Student: The target is the bacterial ribonuclease VapC: MSTGYMLDTSICIEILRGRSAALNARLRSEHEPLHVSTVVVMELAVGPSKLADSRRAERLESFLARLDILAFDEDAARHTAAIRADLERRGRPIGPYDYQIAGHARSRGLTVVTRNTGEFERVAGLRVEDWSDVGKGVHE

The starting nanobody, numbered sequentially along its chain, is: QVQLQESGGGLVQAGGSLRLSCAASGSSVSKYAVTWYRQAPGKQREWVATMYPRVENRYASSVEGRFTLSRDNAKNTVYLQMNSLKPEDTAVYYCNLPKGWRDYWGQGTQVTVSS

A model of the two together, with the target as the first chain:
């Protein structure tokens, strides 16, 4: 059952590049809310902040203005800790921001949309999709 | 479900002023861009102005200096203050809220500027 989607940084970058017809079509057909964690906002904002480039900052803001931005809260932090403990115990770590994005999405019952499905699929209790993968469609 | 309702249109003489309202439900005007477009009969829909959540508003060159966006978060409403109106501003004005890659539109409000 779909309750909405959380986009990770990798898929956001791919959307901003604008070169995937499959991704563009999937985005236009989606009726469920699309979310990003404030962790993803932070990751995306590093470049525009370093360059003091008003055009890049405006482009990022136009992109974010289509999305529901979710603050990383205590529930997200507790899910993140549980995920990290589980994956480290199993010797299958993922990146530190990926833990947070996964924990945040899981705390909110959201499906993660990412290009890095192999990493996020390690997370128990998390649905993962890659909308840039032509012809594969992820349906449950 | 996101719904938008425009109001405040009417007939005004050139040089006059009107304030349009775009009241939203099912979404927050402070979270997403809210854009005004206008369409005169037989013409394509034309961008007028965009209110962004976190950066400066943007205006079409034809209206800059005459039109001003503002927002009332408590009423979940965006306003377009239109001053120094000209006959060429005559159009149906629509507000738009893009949520994800789906666009939501109001029904429009008629603005008629007589000379």
């Amino acid at each position: 059952m779909s309750t909405g989607y959380m986009l990770d940084t990798s898929i956001c970058i791919e959307i901003l590049r604008g070169r995937s017809a499959a991704l563009n079509a999937r985005l236009r057909s989606e009726h469920e809310p699309l979310h990003v964690s404030t962790v993803v906002v932070m990751e995306l904002a590093v470049g525009p902040s370093k360059l003091a480039d008003s055009r890049r900052a405006e482009r990022l803001e136009s992109f974010l203005a289509r999305l529901d931005i979710l603050a990383f809260d205590e529930d997200a932090a507790r899910h993140t800790a549980a995920i990290r403990a589980d994956l480290e115990r199993r010797g299958r770590p993922i990146g530190p921001y990926d833990y947070q994005i996964a924990g945040h999405a899981r705390s909110r019952g959201l499906t993660v949309v990412t290009r890095n499905t192999g990493e996020f699929e390690r997370v128990a209790g998390l649905r993962v999709e890659d909308w840039s993968d032509v012809g594969k469609g992820v349906h449950e | 479900q996101v719904q938008l309702q425009e109001s405040g249109g009417g007939l005004v003489q050139a040089g006059g002023s009107l304030r349009l309202s775009c009241a939203a439900s099912g979404s927050s005007v402070s979270k997403y861009a809210v854009t005004w477009y206008r369409q005169a009969p037989g013409k394509q829909r034309e961008w007028v102005a965009t209110m962004y959540p976190r950066v400066e508003n943007r205006y079409a060159s034809s209206v800059e200096g005459r039109f001003t966006l503002s927002r009332d978060n408590a009423k979940n409403t965006v306003y377009l203050q239109m001053n120094s109106l000209k006959p060429e501003d005559t159009a149906v004005y629509y507000c738009n809220l893009p949520k994800g890659w789906r666009d939501y539109w109001g029904q429009g409000t008629q603005v008629t500027v007589s000379s």

Tutor: All structures and binding effects here are computed predictions; none is measured.

Student: Does changing Lys99 to Arg in CDR3 make the nanobody a weaker binder?

Tutor: No, it is predicted to bind more strongly, and becomes the reference. Lysine grazes the target's Arg66, while arginine also brushes its His31, and the binder's Lys31 gains packing against target Asp68. Such light contacts hardly explain the gain.

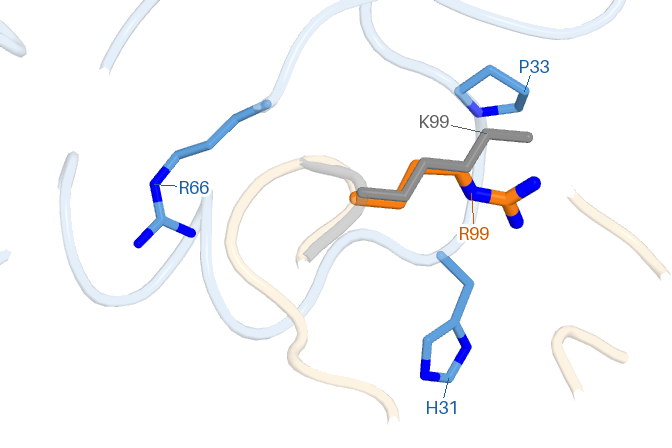
Lys99 to Arg near target His31, Pro33 and Arg66, with the old side chain gray, the new one orange and target residues blue. Each close-up shows one of several predicted models, with close polar atoms joined by dashes; the description keeps to bonds found in a majority of the models.

Student: Does Arg54 to Ser, in CDR2, reduce affinity?

Tutor: No, predicted affinity rises, making this the reference. Arginine forms a salt bridge with target Glu61, hydrogen-bonds to the Leu64 backbone and rests against Ile69; serine only skims target Asp68 and Ile69. The binder shifts, losing its Lys31 salt bridge to target Asp68 but settling Ala33 against target Ala65 and Trp47 against target Glu58. A smaller side chain may permit a better overall fit.

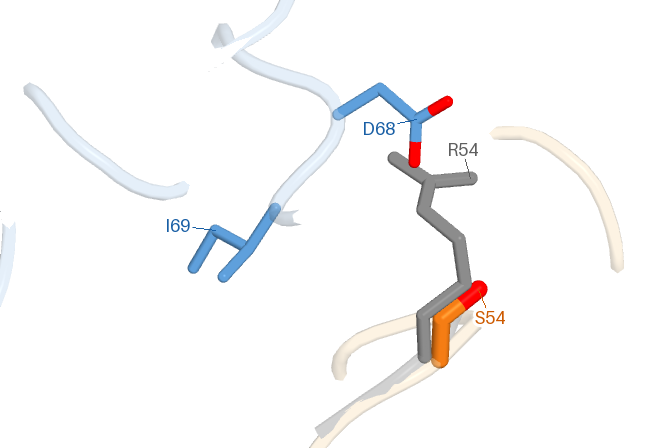
Arg54 to Ser beside target Asp68 and Ile69, with the old binder laid onto the new pose.

Student: Do Tyr52 to Phe and Arg99 to Lys together sacrifice binding strength?

Tutor: Yes, predicted strength falls, so the reference stays. Phenylalanine still lies against target Leu64, Ala65 and Ile69, but lacks the hydroxyl that bonds to Glu61. Neither residue at binder position 99 makes steady contact, yet that change undoes an earlier gain, so either could be responsible.

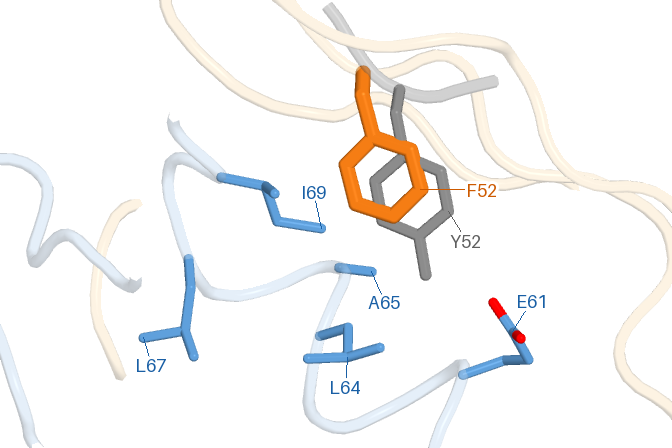
Tyr52 to Phe among target Glu61, Leu64, Ala65, Leu67 and Ile69.

Student: Val55 to Met with Pro98 to Glu: good idea or bad idea for binding?

Tutor: Bad idea in the model; binding drops sharply and neither is kept. Valine's contact with target Ile69 gives way to methionine's with Glu61. Glutamate gains a salt bridge to target Arg66, but proline's packing on Ala65 and Arg66 disappears and the binder shifts. The new charge pair apparently cannot offset the disturbed fit.

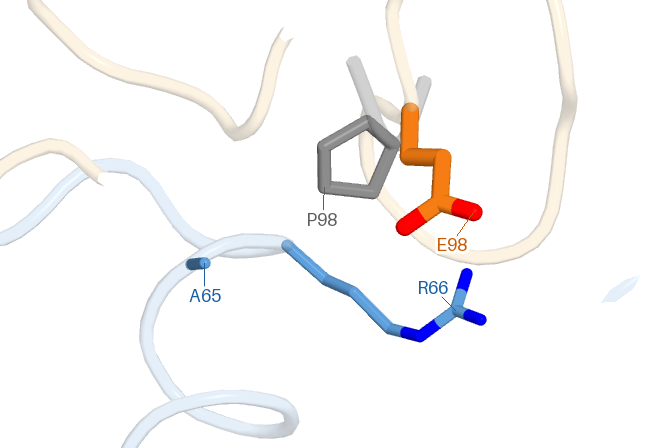
Pro98 to Glu beside target Ala65 and Arg66.

Student: Do Arg58 to Tyr and Gly100 to Leu improve complementarity?

Tutor: No, predicted binding worsens, and the reference stands. Tyrosine still touches target Glu61 but cannot replace arginine's salt bridge. Leucine nestles against target Phe63, Arg66 and Leu67, while glycine's backbone hydrogen bond to Arg66 is lost. Those polar links may be worth more than the added packing.

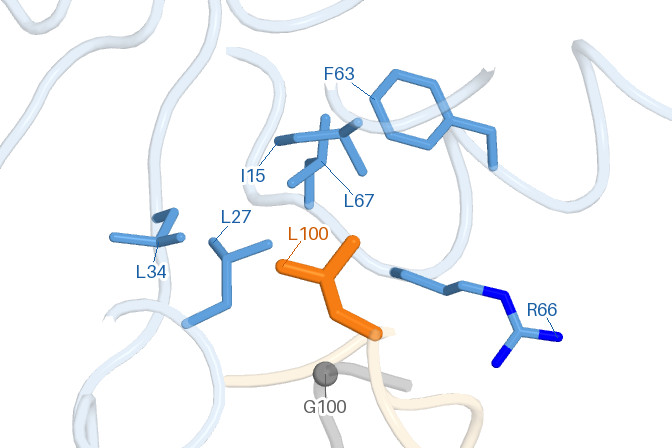
Gly100 to Leu near target Ile15, Leu27, Leu34, Phe63, Arg66 and Leu67, with the old binder laid onto the new pose.

Student: Does the Lys31 to Ala variant, in CDR1, retain, exceed or fall short of the reference's binding?

Tutor: It roughly retains it in the prediction, and the reference is unchanged. Lysine pairs with target Glu32 and leans on Pro33, whereas alanine makes no lasting contact. That salt bridge seems dispensable, perhaps because water competes for the charges.

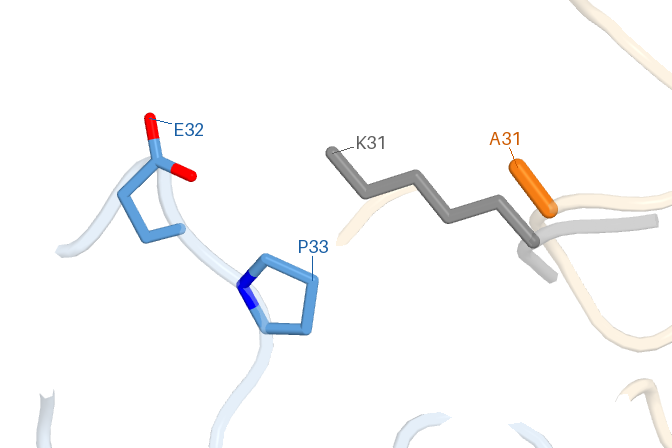
Lys31 to Ala beside target Glu32 and Pro33.

Student: Does Trp101 to Thr make it a weaker binder?

Tutor: No, predicted binding is about the same, so the reference keeps its tryptophan. The ring covers a largely hydrophobic patch of target Leu27, Leu34, Phe63, Arg66 and Leu67; threonine reaches only Leu27 and Arg28. The contacts do not explain why losing so much packing costs so little.

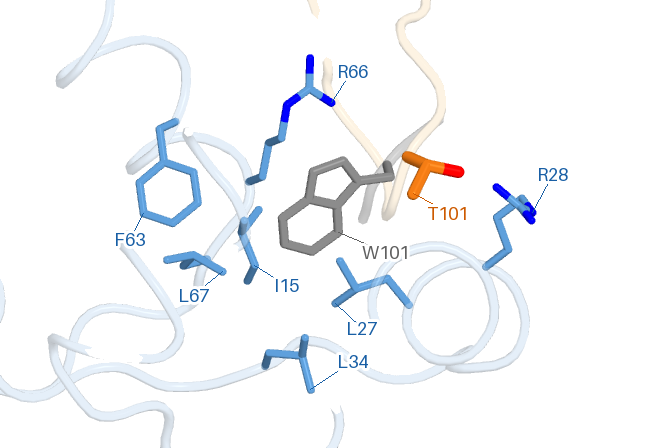
Trp101 to Thr among target Ile15, Leu27, Arg28, Leu34, Phe63, Arg66 and Leu67.

Student: Do Tyr32 to Asn and Arg58 to Tyr reduce affinity?

Tutor: Yes, predicted affinity falls steeply, and both are dropped. Position 32 loses its contact with target Pro33, and position 58 again gives up the salt bridge to target Glu61. The binder's Trp101 also loses touch with target Leu34 and Leu67. The two changes' shares cannot be separated.

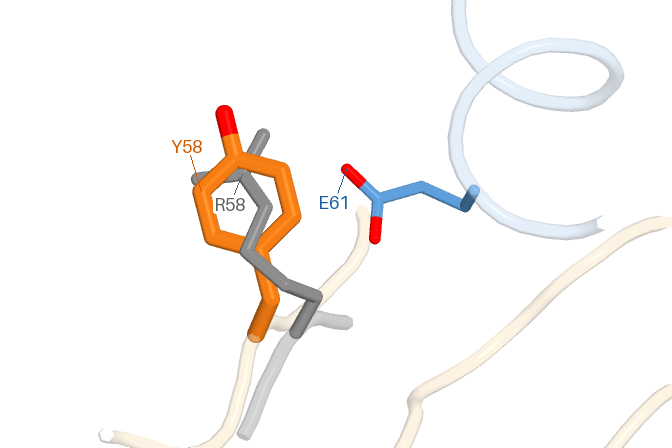
Arg58 to Tyr beside target Glu61.

Student: Does Tyr32 to Val alone sacrifice strength?

Tutor: Yes, it is modelled as weaker and is not kept. Valine lacks tyrosine's contact with target Pro33, and the binder's Gly100 loses its hydrogen bond to target Arg66. The cost may therefore arise indirectly, through CDR3.

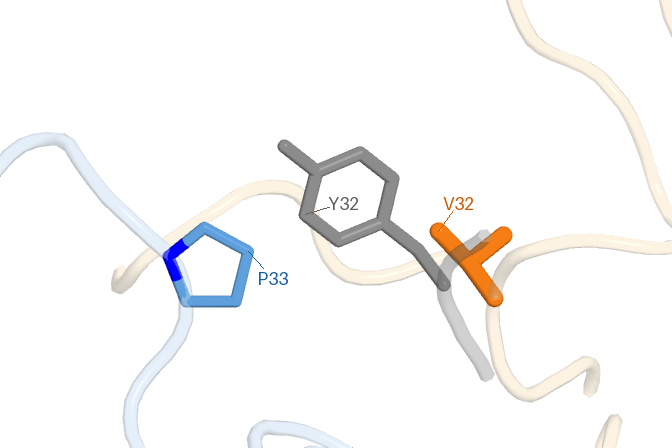
Tyr32 to Val beside target Pro33.

Student: What about Ser28 to Asp with Tyr32 to Glu: good idea or bad?

Tutor: Good idea by prediction; affinity rises and this becomes the reference. Position 28 has no steady target contact before or after, and position 32 lets go of target Pro33, so that contact is evidently not essential. Elsewhere, binder Tyr37 gains a hydrogen bond to target Ser62, binder Gly100 gains a backbone-to-backbone bond with target Arg66, and binder Tyr52 switches its bonding from target Glu61 to the Ala65 backbone. The benefit looks indirect and cannot be assigned to either change.

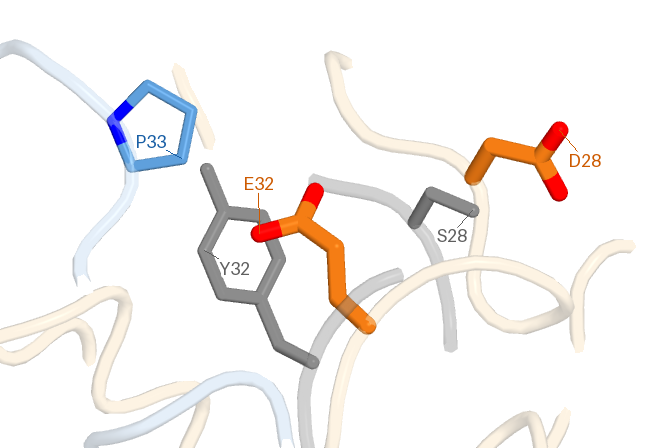
Tyr32 to Glu and Ser28 to Asp, with target Pro33.

Student: Do Glu32 to Tyr and Val55 to Ile improve complementarity?

Tutor: No, computed binding worsens, so the reference holds. Isoleucine sits on target Ile69 as valine does, and neither residue at binder position 32 contacts the target steadily. However, the three newly gained hydrogen bonds vanish and binder Tyr52 returns to target Glu61. That hints that the binder's Glu32 supports the arrangement, though isoleucine could also disturb it.

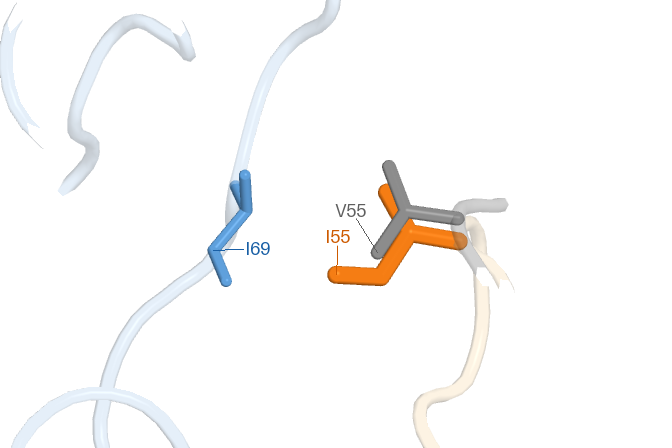
Val55 to Ile beside target Ile69.

Student: Does the Asp103 to Asn variant, in CDR3, retain, exceed or fall short of the reference's binding?

Tutor: It falls far short in the prediction and is discarded. Aspartate forms a salt bridge with target Arg66, which asparagine merely grazes. Since the two side chains are nearly the same size, this points clearly to the negative charge.

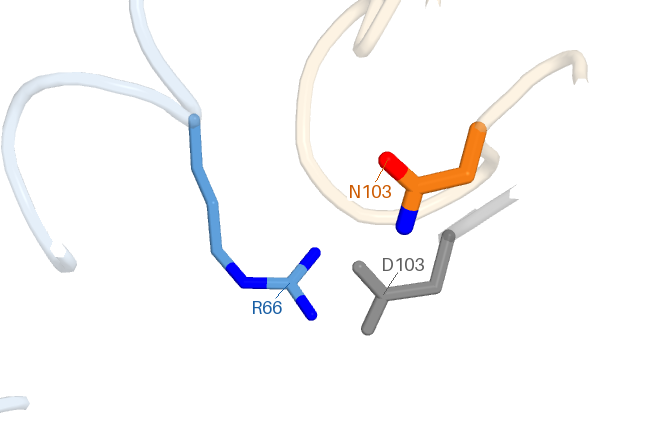
Asp103 to Asn beside target Arg66.

Student: Do Tyr52 to Lys and Gly100 to Ser make it a weaker binder?

Tutor: Yes, much weaker as modelled, so neither is kept. Lysine bonds to the target's Leu64 backbone and touches Ala65, but lacks the ring's spread across Leu64, Ala65 and Ile69. Serine loses both of glycine's backbone bonds to target Arg66, perhaps because a side chain hinders that close approach. Either loss could matter.

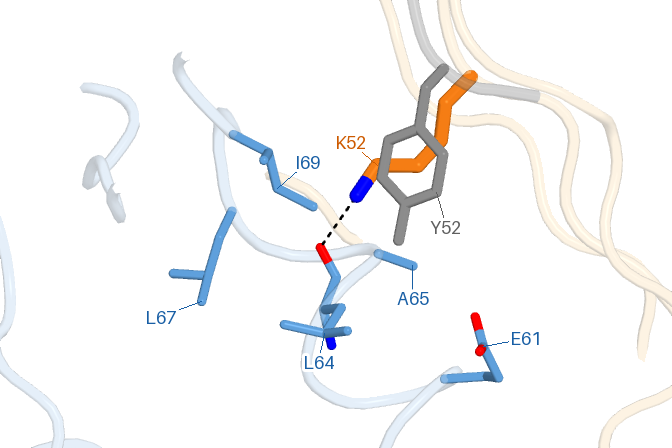
Tyr52 to Lys among target Glu61, Leu64, Ala65, Leu67 and Ile69.

Student: Do Arg58 to Ala and Asp103 to Tyr reduce affinity?

Tutor: Yes, predicted affinity drops greatly, and the reference remains. The changes remove the charges that pair with target Glu61 and Arg66. The variant cannot be placed on the target reliably, so its new contacts are unknown.

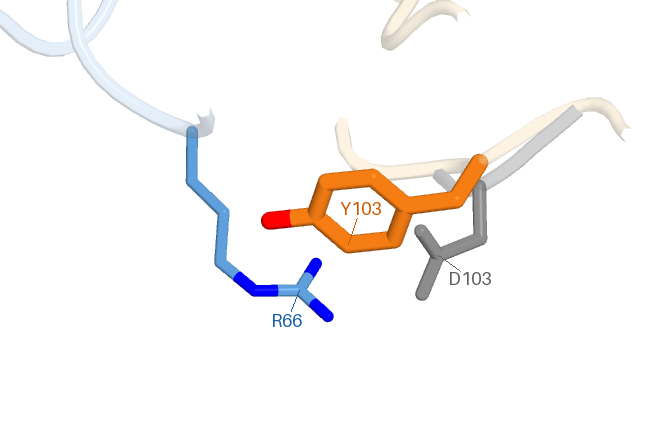
Asp103 to Tyr near target Arg66, with the variant laid onto the earlier design's pose.

Student: Do Thr35 to Ile and Arg58 to His sacrifice strength?

Tutor: Yes, a great deal in the prediction, so both are dropped. Isoleucine presses on target Ala65, which threonine only brushes. Histidine, shorter and mostly neutral, offers target Glu61 a hydrogen bond in place of arginine's salt bridge, and binder Gly100 loses its backbone-to-backbone bond with target Arg66. Lost charge or crowding could be responsible.

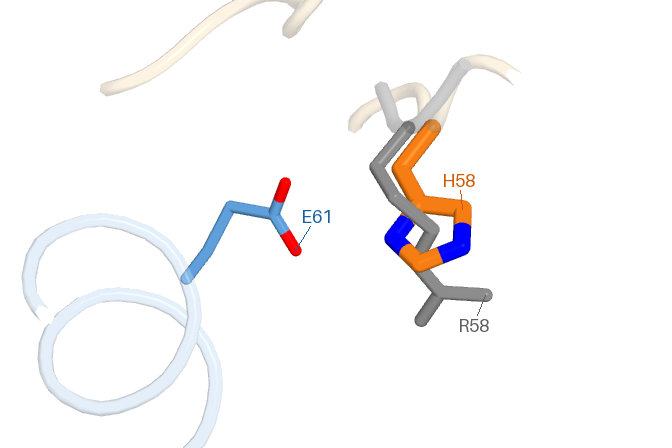
Arg58 to His beside target Glu61.

Student: Which design comes out best overall?

Tutor: The one carrying Ser28 to Asp, Tyr32 to Glu, Arg54 to Ser and Lys99 to Arg, predicted to bind far better than the start: QVQLQESGGGLVQAGGSLRLSCAASGSDVSKEAVTWYRQAPGKQREWVATMYPSVENRYASSVEGRFTLSRDNAKNTVYLQMNSLKPEDTAVYYCNLPRGWRDYWGQGTQVTVSS

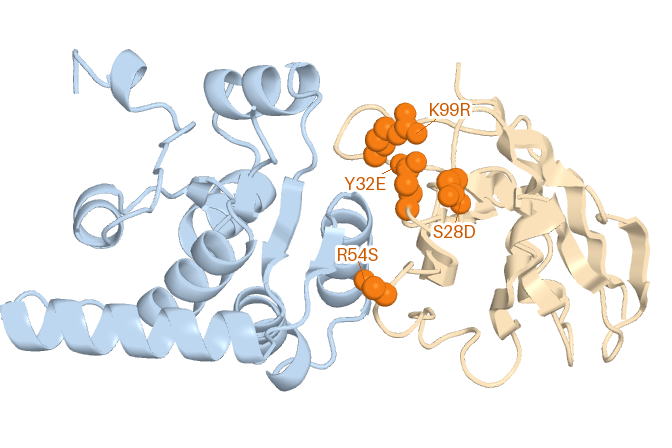
The final complex, with the target pale blue, the binder pale orange and side chains that differ from the start as orange spheres.

Student: What does this target want from a binder?

Tutor: The predictions favor gripping its helix from Glu58 to Arg66 with charges at both ends. The clearest need is a negative side chain at binder position 103, facing target Arg66. Arginine at binder position 58 pairs with target Glu61; every variant replacing it fares worse, though each carries a second change.

With the same caveat, they favor the binder's Tyr52 over target Leu64, Ala65 and Ile69, its Val55 against target Ile69, and its Pro98 and Gly100 close to target Arg66. Binder Trp101 covers a hydrophobic patch, but threonine is tolerated there, as is alanine at binder position 31. Small Ser54, Arg99 and the acidic pair Asp28 and Glu32 seem to help the binder while making little direct contact.

Avoid neutralizing the two anchoring charges, or adding bulk at the expense of the backbone hydrogen bonds to target Arg66: extra contacts alone do not ensure stronger predicted binding.